The target is uL23, a protein of the large ribosomal subunit, from Candidatus Magasanikbacteria. Its site combines a largely hydrophobic patch of strand and helix residues with nearby loops and both ends of the chain.

Target sequence: MAKVGSSVLVMPLLSEKTTLQETMGQYTFVIEDSATKVEVKKAVTALYGVKPVRVNIVRMDGKQVRFGKRMGQRANYKKAIVTLPKGKQISIHAGV

The binder is an antibody Fv that starts as: VH: EVQLQQSGAELVRPGALVKLSCKASGFSILISPIHWVKQRPEQGLELIGWIFPLEGIIIYDPKFQDKASITADTSSNTAYLQLSSLTSEDTAVYYCARLYFVTLGYWGQGTTLTVSS VL: DIKMTQSPSSMSASLGESVTITCKASRDISNALSWYQQKPWKSPKTLIYYSKFLQDGVPSRFSGSGSGQDYSLTISSLESDDTATYYCLQLYKNPSTFGSGTKLELK

In silico complex, binder last:
């Protein structure tokens, strides 16, 4: 059964870099590994009331941890970069 | 199945240090922030702080800045809460919880800490 | 810090009645608010997320509403199982803060 709504959005990514992207109408979320562009678009529309014009999904390799105990950190994950219509914004600043 | 399994009850003396654990299964703590919540007997819930290893973020409520230390070990998928200079005010149940979007959707069973002279 | 003012602190109500619990934030929190139910000796359980969305497995007699600074949890057709303490939590800005709780008892 396909997931819909907020169940495909794990967490918004909030940083100084994503703040700059927001001025260009772009918002980044960590998403479920099985999430599709359509599901992400539906989830953002349902949660924020703004329909995205584009969703780009990026698959990420896990980051390596420098120094300390070991090299290499494994957790592949997906993120979605959501582009809104010109002049539209959403508030994603939870947990900043 | 998502689960958060917390370490067992602790009985400690004032001035001691304790480290509580929260082992996650069914998801990676790398990409899901883990929150720590304190509840004193017959009192409300207080956020201590949270950790988000993917972004290297650790946030504390100012009230706990000098009391608590939150860490995580992503290789064992375990978050930790260390409490120092314990007093009777630290007697409480401590919960860990997984942030999933804008809710603490999954909670550990809680660890009872008793600080007794 | 964002202060969450939760009302009432306690209440009694009869089976089948509807009750409303409110949380007021000291500033706009843009729907980044969740509601929790806690029974004695148990971990809290999510009821509502993002002010109005029902968590999976939660009965539809629970509903959330509000925006800006003012949020409400409504429990319709009260059942004995609803005896619990209810908390709101804002997740808009750090540090995230809980309301003080509402103890609901059935009479």

All structures here are computed, and each outcome comes from comparing modelled interfaces rather than from measurement. Numbering is sequential along each chain. Binder residues are marked VH or VL, and unmarked residues are the target's. The baseline is the best design so far, on which each mutant is built.

Introduce VH Trp50→Asn, VH Leu54→Phe and VH Phe101→Ser, and what you get is a decline in predicted binding. Originally, VH Trp50 lies against Gly95 and VH Leu54 against Tyr77, while VH Phe101 in CDR-H3 meets Pro12, Leu47 and Tyr48. The mutant cannot be placed reliably. Trading two aromatics for small polar residues plausibly costs hydrophobic burial.

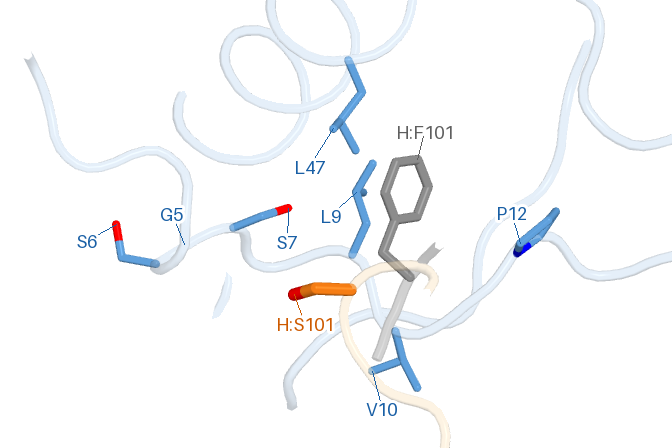
VH Phe101→Ser near Val10, Pro12 and Leu47, with the old side chain gray, the new one orange and target residues blue. Dashes in these pictures mark polar contacts in a single prediction; a bond that most other predictions lack is treated as absent in the text.

The pair VH Ser28→Gln and VH Pro33→Ala is predicted to outperform the baseline, and both CDR-H1 mutations are kept. Where serine only grazes Ala75, the longer glutamine rests on it and hydrogen-bonds to the Asn76 backbone. Alanine retains proline's contact with Met11. Either mutation could supply the gain.

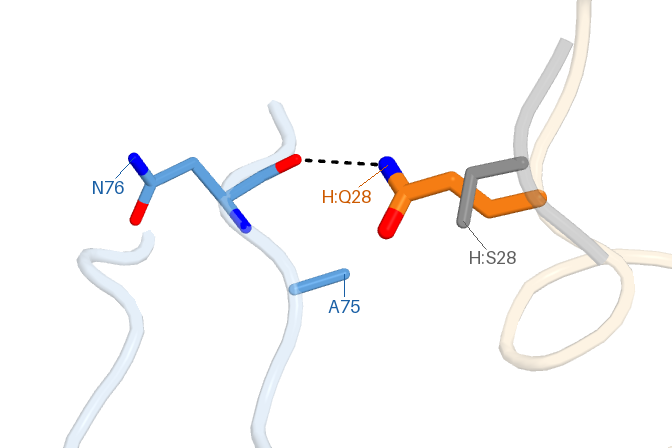
VH Ser28→Gln beside Ala75 and Asn76.

With VH Phe101→Leu, modelled binding comes out stronger than the baseline's, and leucine stays. The backbone hydrogen bond with Val10 and contacts with Leu9 and Leu47 persist, while packing shifts from Tyr48 to Val10, Met11 and Phe29. A branched aliphatic side chain seems to fit these strands better than a flat ring.

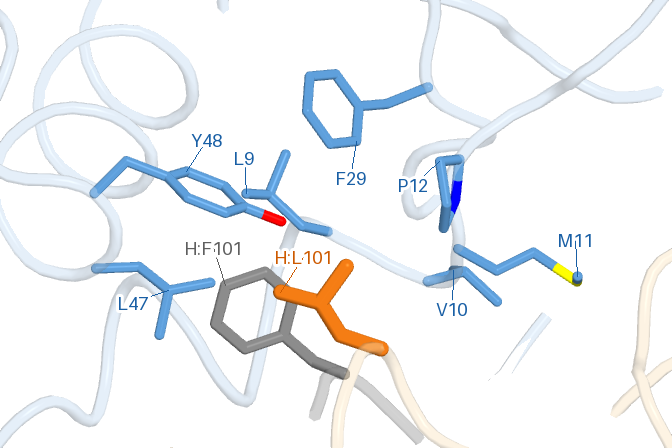
VH Phe101→Leu among Val10, Met11, Phe29 and Tyr48.

The binder is changed by VH Tyr100→Leu, VH Val102→Arg and VL Leu91→Phe, and what follows is severe impairment of predicted binding. VH Tyr100 hydrogen-bonds to Ser7 and Glu32 in the baseline, while the other two hardly reach the target. No dependable structure emerges, so crowding or a poorly accommodated charge is only a guess.

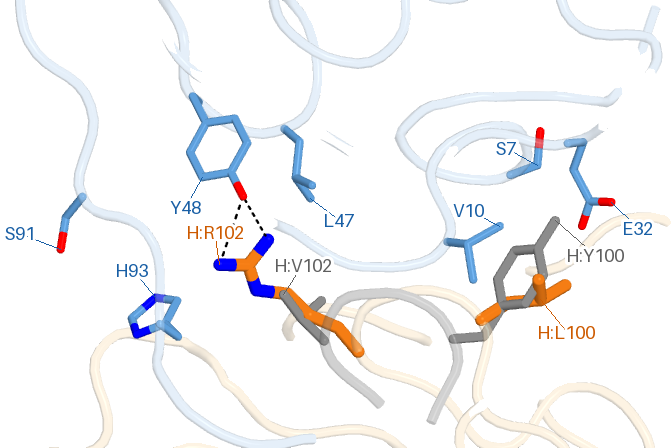
VH Tyr100→Leu and VH Val102→Arg with Ser7, Glu32 and Leu47.

In silico, VH Leu54→Ile should lower affinity. This CDR-H2 position still touches Tyr77, but the binder shifts and loses contacts with Val30, Ser7 and Met11. Branching closer to the backbone may sit awkwardly in the loop.

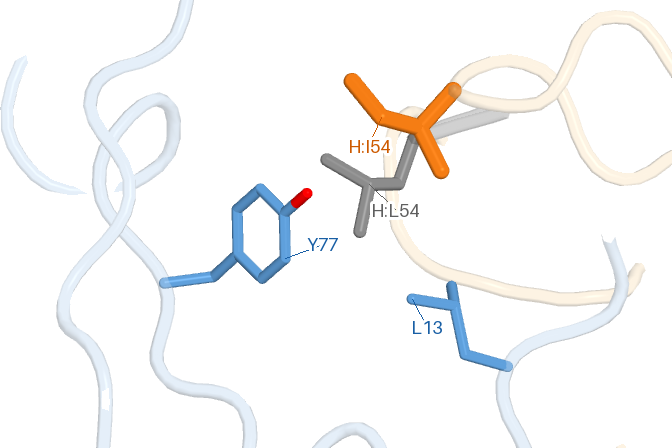
VH Leu54→Ile near Leu13 and Tyr77.

Introduce VH Tyr100→Thr and VL Asp56→Trp, and you get essentially no shift in predicted binding, so neither is kept. Threonine gives up tyrosine's hydrogen bonds to Ser7 and Glu32, and tryptophan touches Lys3 as aspartate does. A new salt bridge from VH Arg98 to Glu32 may compensate.

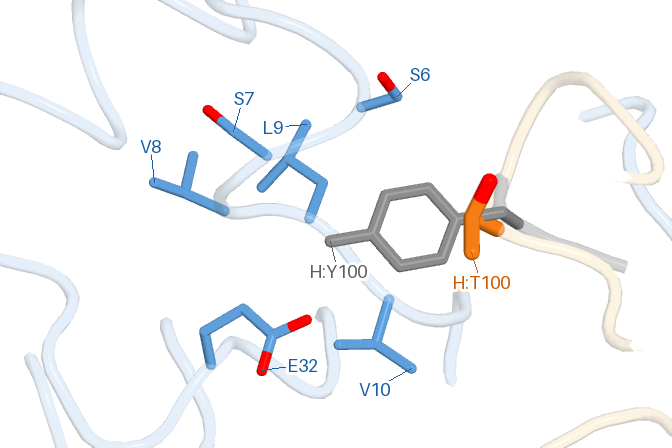
VH Tyr100→Thr near Ser6, Ser7 and Glu32.

The set VH Ile31→Glu, VH Trp50→Tyr and VH Leu54→Ile is computed to underperform the baseline badly. The original residues cover Val30, Tyr77 and Val96, and the mutant has no trustworthy placement. VH Ile54 is already unfavorable alone, and a charge facing Val30 and Tyr77 may add to the damage.

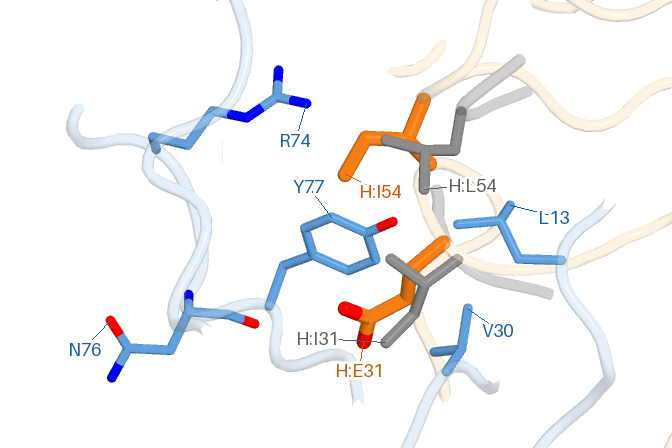
VH Ile31→Glu and VH Leu54→Ile with Leu13, Val30 and Tyr77.

With VH Ile57→Lys and VL Ala32→Val, predicted binding comes out far stronger, and both join the baseline. Neither original residue holds a stable contact. Now lysine in CDR-H2 hydrogen-bonds to the backbone of the terminal Val96, and valine in CDR-L1 leans on His93. VH Leu101 also engages His93, and VH Arg98 pairs with Glu32. Securing the target's tail probably explains much of the gain.

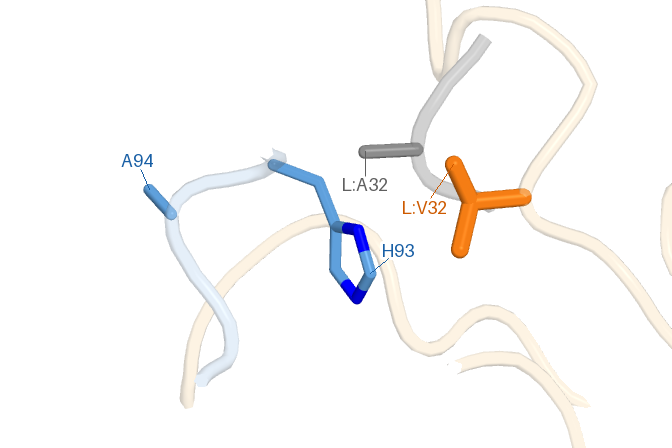
VL Ala32→Val beside His93 and Ala94.

Changing the binder by VH Phe52→Tyr and VL Tyr92→Phe brings a large impairment in modelled binding. VH Tyr52 keeps the contacts with Met11 and Leu13, but VL Phe92 in CDR-L3 loses the packing against His93 and the backbone hydrogen bonds with Ala94 and Gly95. The VH Lys57 bond and VH Arg98 salt bridge also go. The tail appears to be held differently, though either hydroxyl change could be responsible.

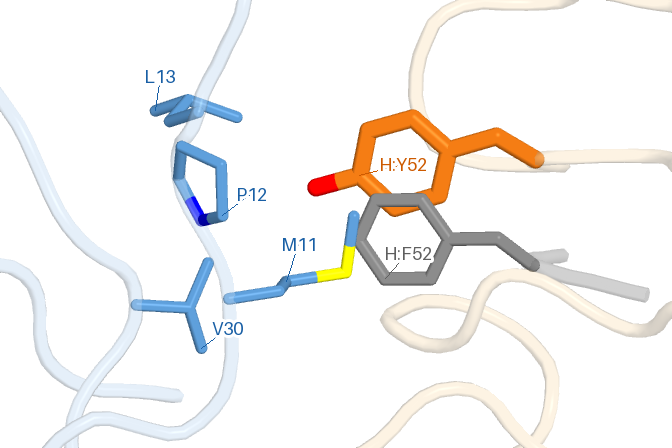
VH Phe52→Tyr near Met11 and Leu13.

By computation, VH Lys57→Pro with VH Tyr100→Ile should lower affinity sharply. Proline cannot donate lysine's hydrogen bond to Val96, and isoleucine touches Ser6 in place of Ser7. VH Glu55 also lets go of Leu14, and VH Leu101 of His93, suggesting a disturbance beyond the mutated positions.

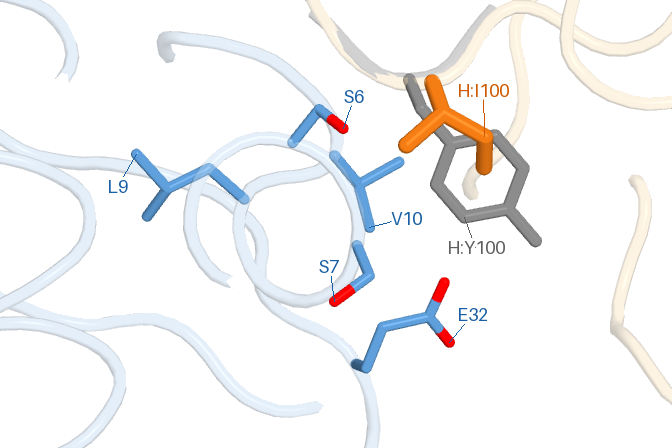
VH Tyr100→Ile near Ser6, Ser7 and Glu32.

Introduce VH Ile31→Val, VH Tyr100→Leu and VH Thr103→Val, and predicted binding improves, so all three carry forward. VH Val31 still covers Val30 and Tyr77. VH Leu100 only skims the surface where tyrosine meets Ser7, and VH Val103 comes just within reach of Ser6. These contacts do not explain the gain.

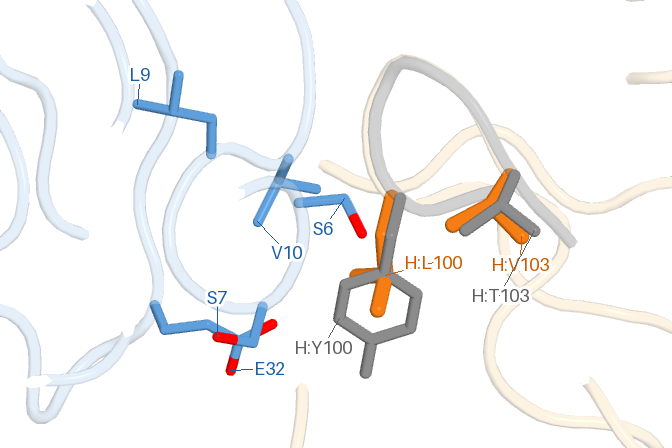
VH Tyr100→Leu and VH Thr103→Val with Ser6, Ser7 and Glu32.

The pair VH Gln28→Met and VH Val31→Leu is expected to underperform the baseline. Methionine keeps the Ala75 contact, but leucine holds only Tyr77 and loses Val30, while VH Phe52 and VH Glu55 stop packing against Leu13. The β-branched shape of valine or isoleucine may suit VH position 31 better.

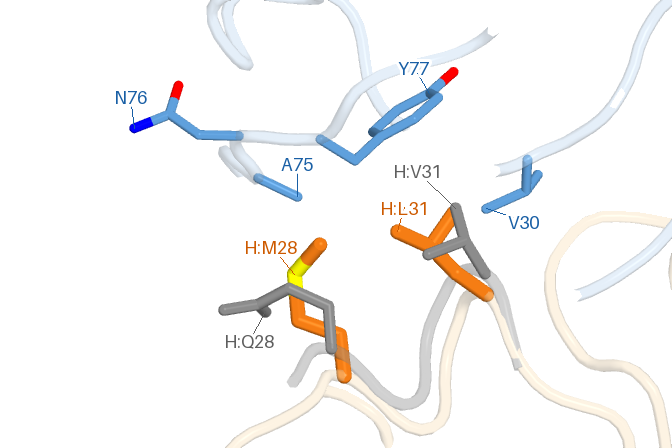
VH Val31→Leu and VH Gln28→Met with Val30, Ala75 and Tyr77.

With VH Glu55→Asp and VH Leu100→Ser, modelled binding comes out about equal, and the baseline stands. The shorter aspartate loses glutamate's contact with Leu13 and its hydrogen bond to the Leu14 backbone, while serine stays as loosely engaged as leucine. The glutamate contacts seem dispensable, unless serine offsets their loss.

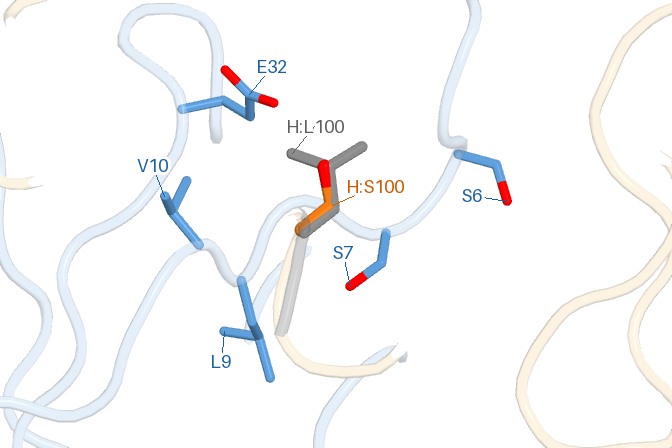
VH Leu100→Ser near Ser7, Val10 and Glu32.

The binder takes VH Trp50→Tyr and VH Leu54→Tyr with no net effect on predicted binding, and neither is retained. VH Tyr50 exchanges packing against Met11 and Val96 for a hydrogen bond to the Val96 backbone. VH Tyr54 settles onto Leu13 as VH Phe52 and VH Glu55 leave it, so the trades may cancel.

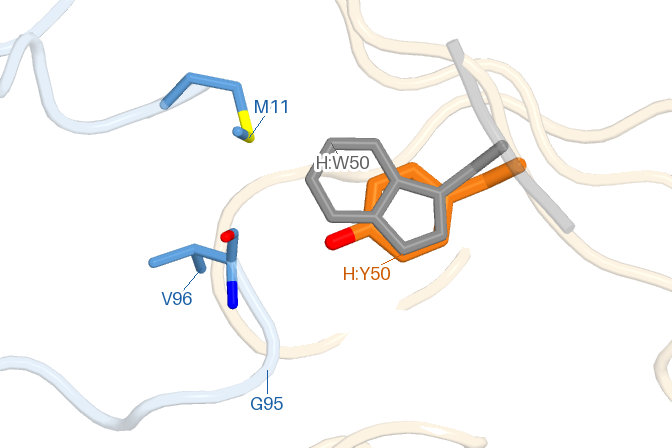
VH Trp50→Tyr near Met11, Gly95 and Val96.

In silico, VL Tyr49→Thr should leave affinity much the same, and tyrosine stays. This framework residue hydrogen-bonds to the Val4 backbone and lies along Gly5 and Ser6, whereas threonine makes no lasting contact. That hold on the target's N-terminus apparently adds little.

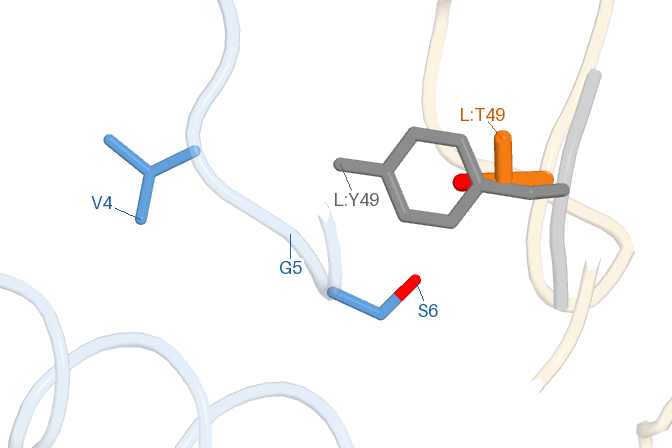
VL Tyr49→Thr beside Val4, Gly5 and Ser6.

Introduce VL Tyr92→Ser and there is no real shift in predicted binding, leaving the baseline unchanged. The ring's contact with His93 disappears, but the backbone hydrogen bonds with Ala94 and Gly95 survive. The main chain seems to matter more here than the ring.

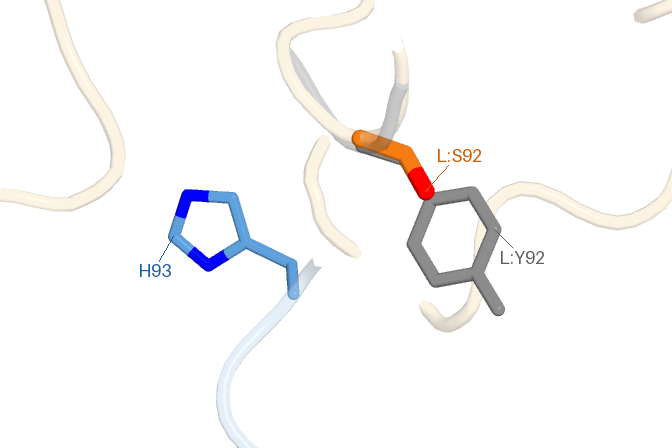
VL Tyr92→Ser beside His93.

The combination of VL Tyr50→Ile and VL Tyr92→His is predicted to underperform the baseline. Isoleucine in CDR-L2 loses tyrosine's hydrogen bond to the Leu47 backbone and most of its packing there, and VL Phe53 leaves Ala46. Histidine loses the His93 contact but keeps the backbone bonds, like the tolerated serine, which points tentatively to VL position 50 as the cause.

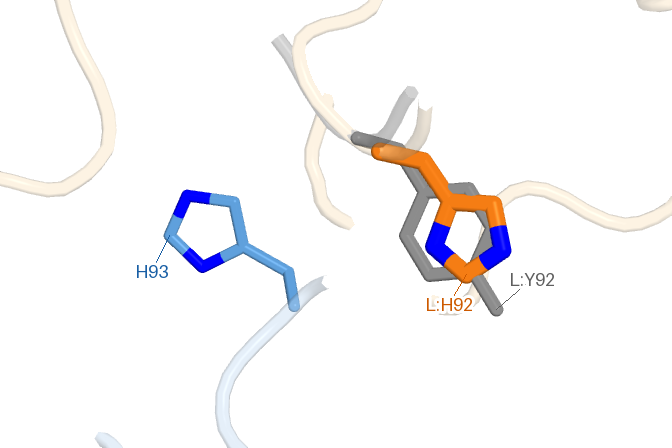
VL Tyr92→His beside His93.

The best design carries VH Ser28→Gln, VH Ile31→Val, VH Pro33→Ala, VH Ile57→Lys, VH Tyr100→Leu, VH Phe101→Leu, VH Thr103→Val and VL Ala32→Val. Its interface is modelled with confidence, and it is predicted to bind far better than the starting Fv.

Final sequence: VH: EVQLQQSGAELVRPGALVKLSCKASGFQILVSAIHWVKQRPEQGLELIGWIFPLEGKIIYDPKFQDKASITADTSSNTAYLQLSSLTSEDTAVYYCARLLLVVLGYWGQGTTLTVSS VL: DIKMTQSPSSMSASLGESVTITCKASRDISNVLSWYQQKPWKSPKTLIYYSKFLQDGVPSRFSGSGSGQDYSLTISSLESDDTATYYCLQLYKNPSTFGSGTKLELK

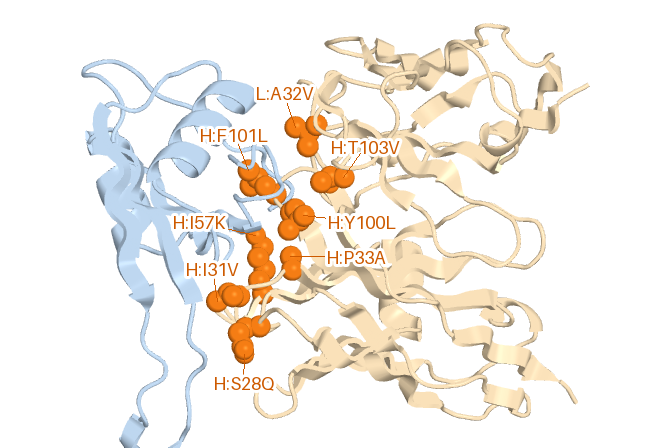
The final complex, with the target pale blue, the binder pale orange and side chains that differ from the start as orange spheres.

Against this target, the predictions favor a hydrophobic center combined with a hold on the C-terminal tail. The center prefers leucine to phenylalanine at VH 101, supported by a β-branched hydrophobic residue at VH 31 against Val30 and Tyr77, and by VH Phe52 over Met11 and Leu13. The tail is best served by lysine at VH 57 together with valine at VL 32, and by a residue at VL 92 that preserves backbone bonding to Ala94 and Gly95. Tyrosine at VL 50 appears worth keeping against the helix at Leu47, whereas VH 100 and VL 49 need not be aromatic.

The predictions disfavor isoleucine at VH 54. On the less certain evidence of combined mutations, they also argue against serine at VH 101, charge at VH 31 or VH 102, proline at VH 57, and pairing VH Tyr52 with VL Phe92.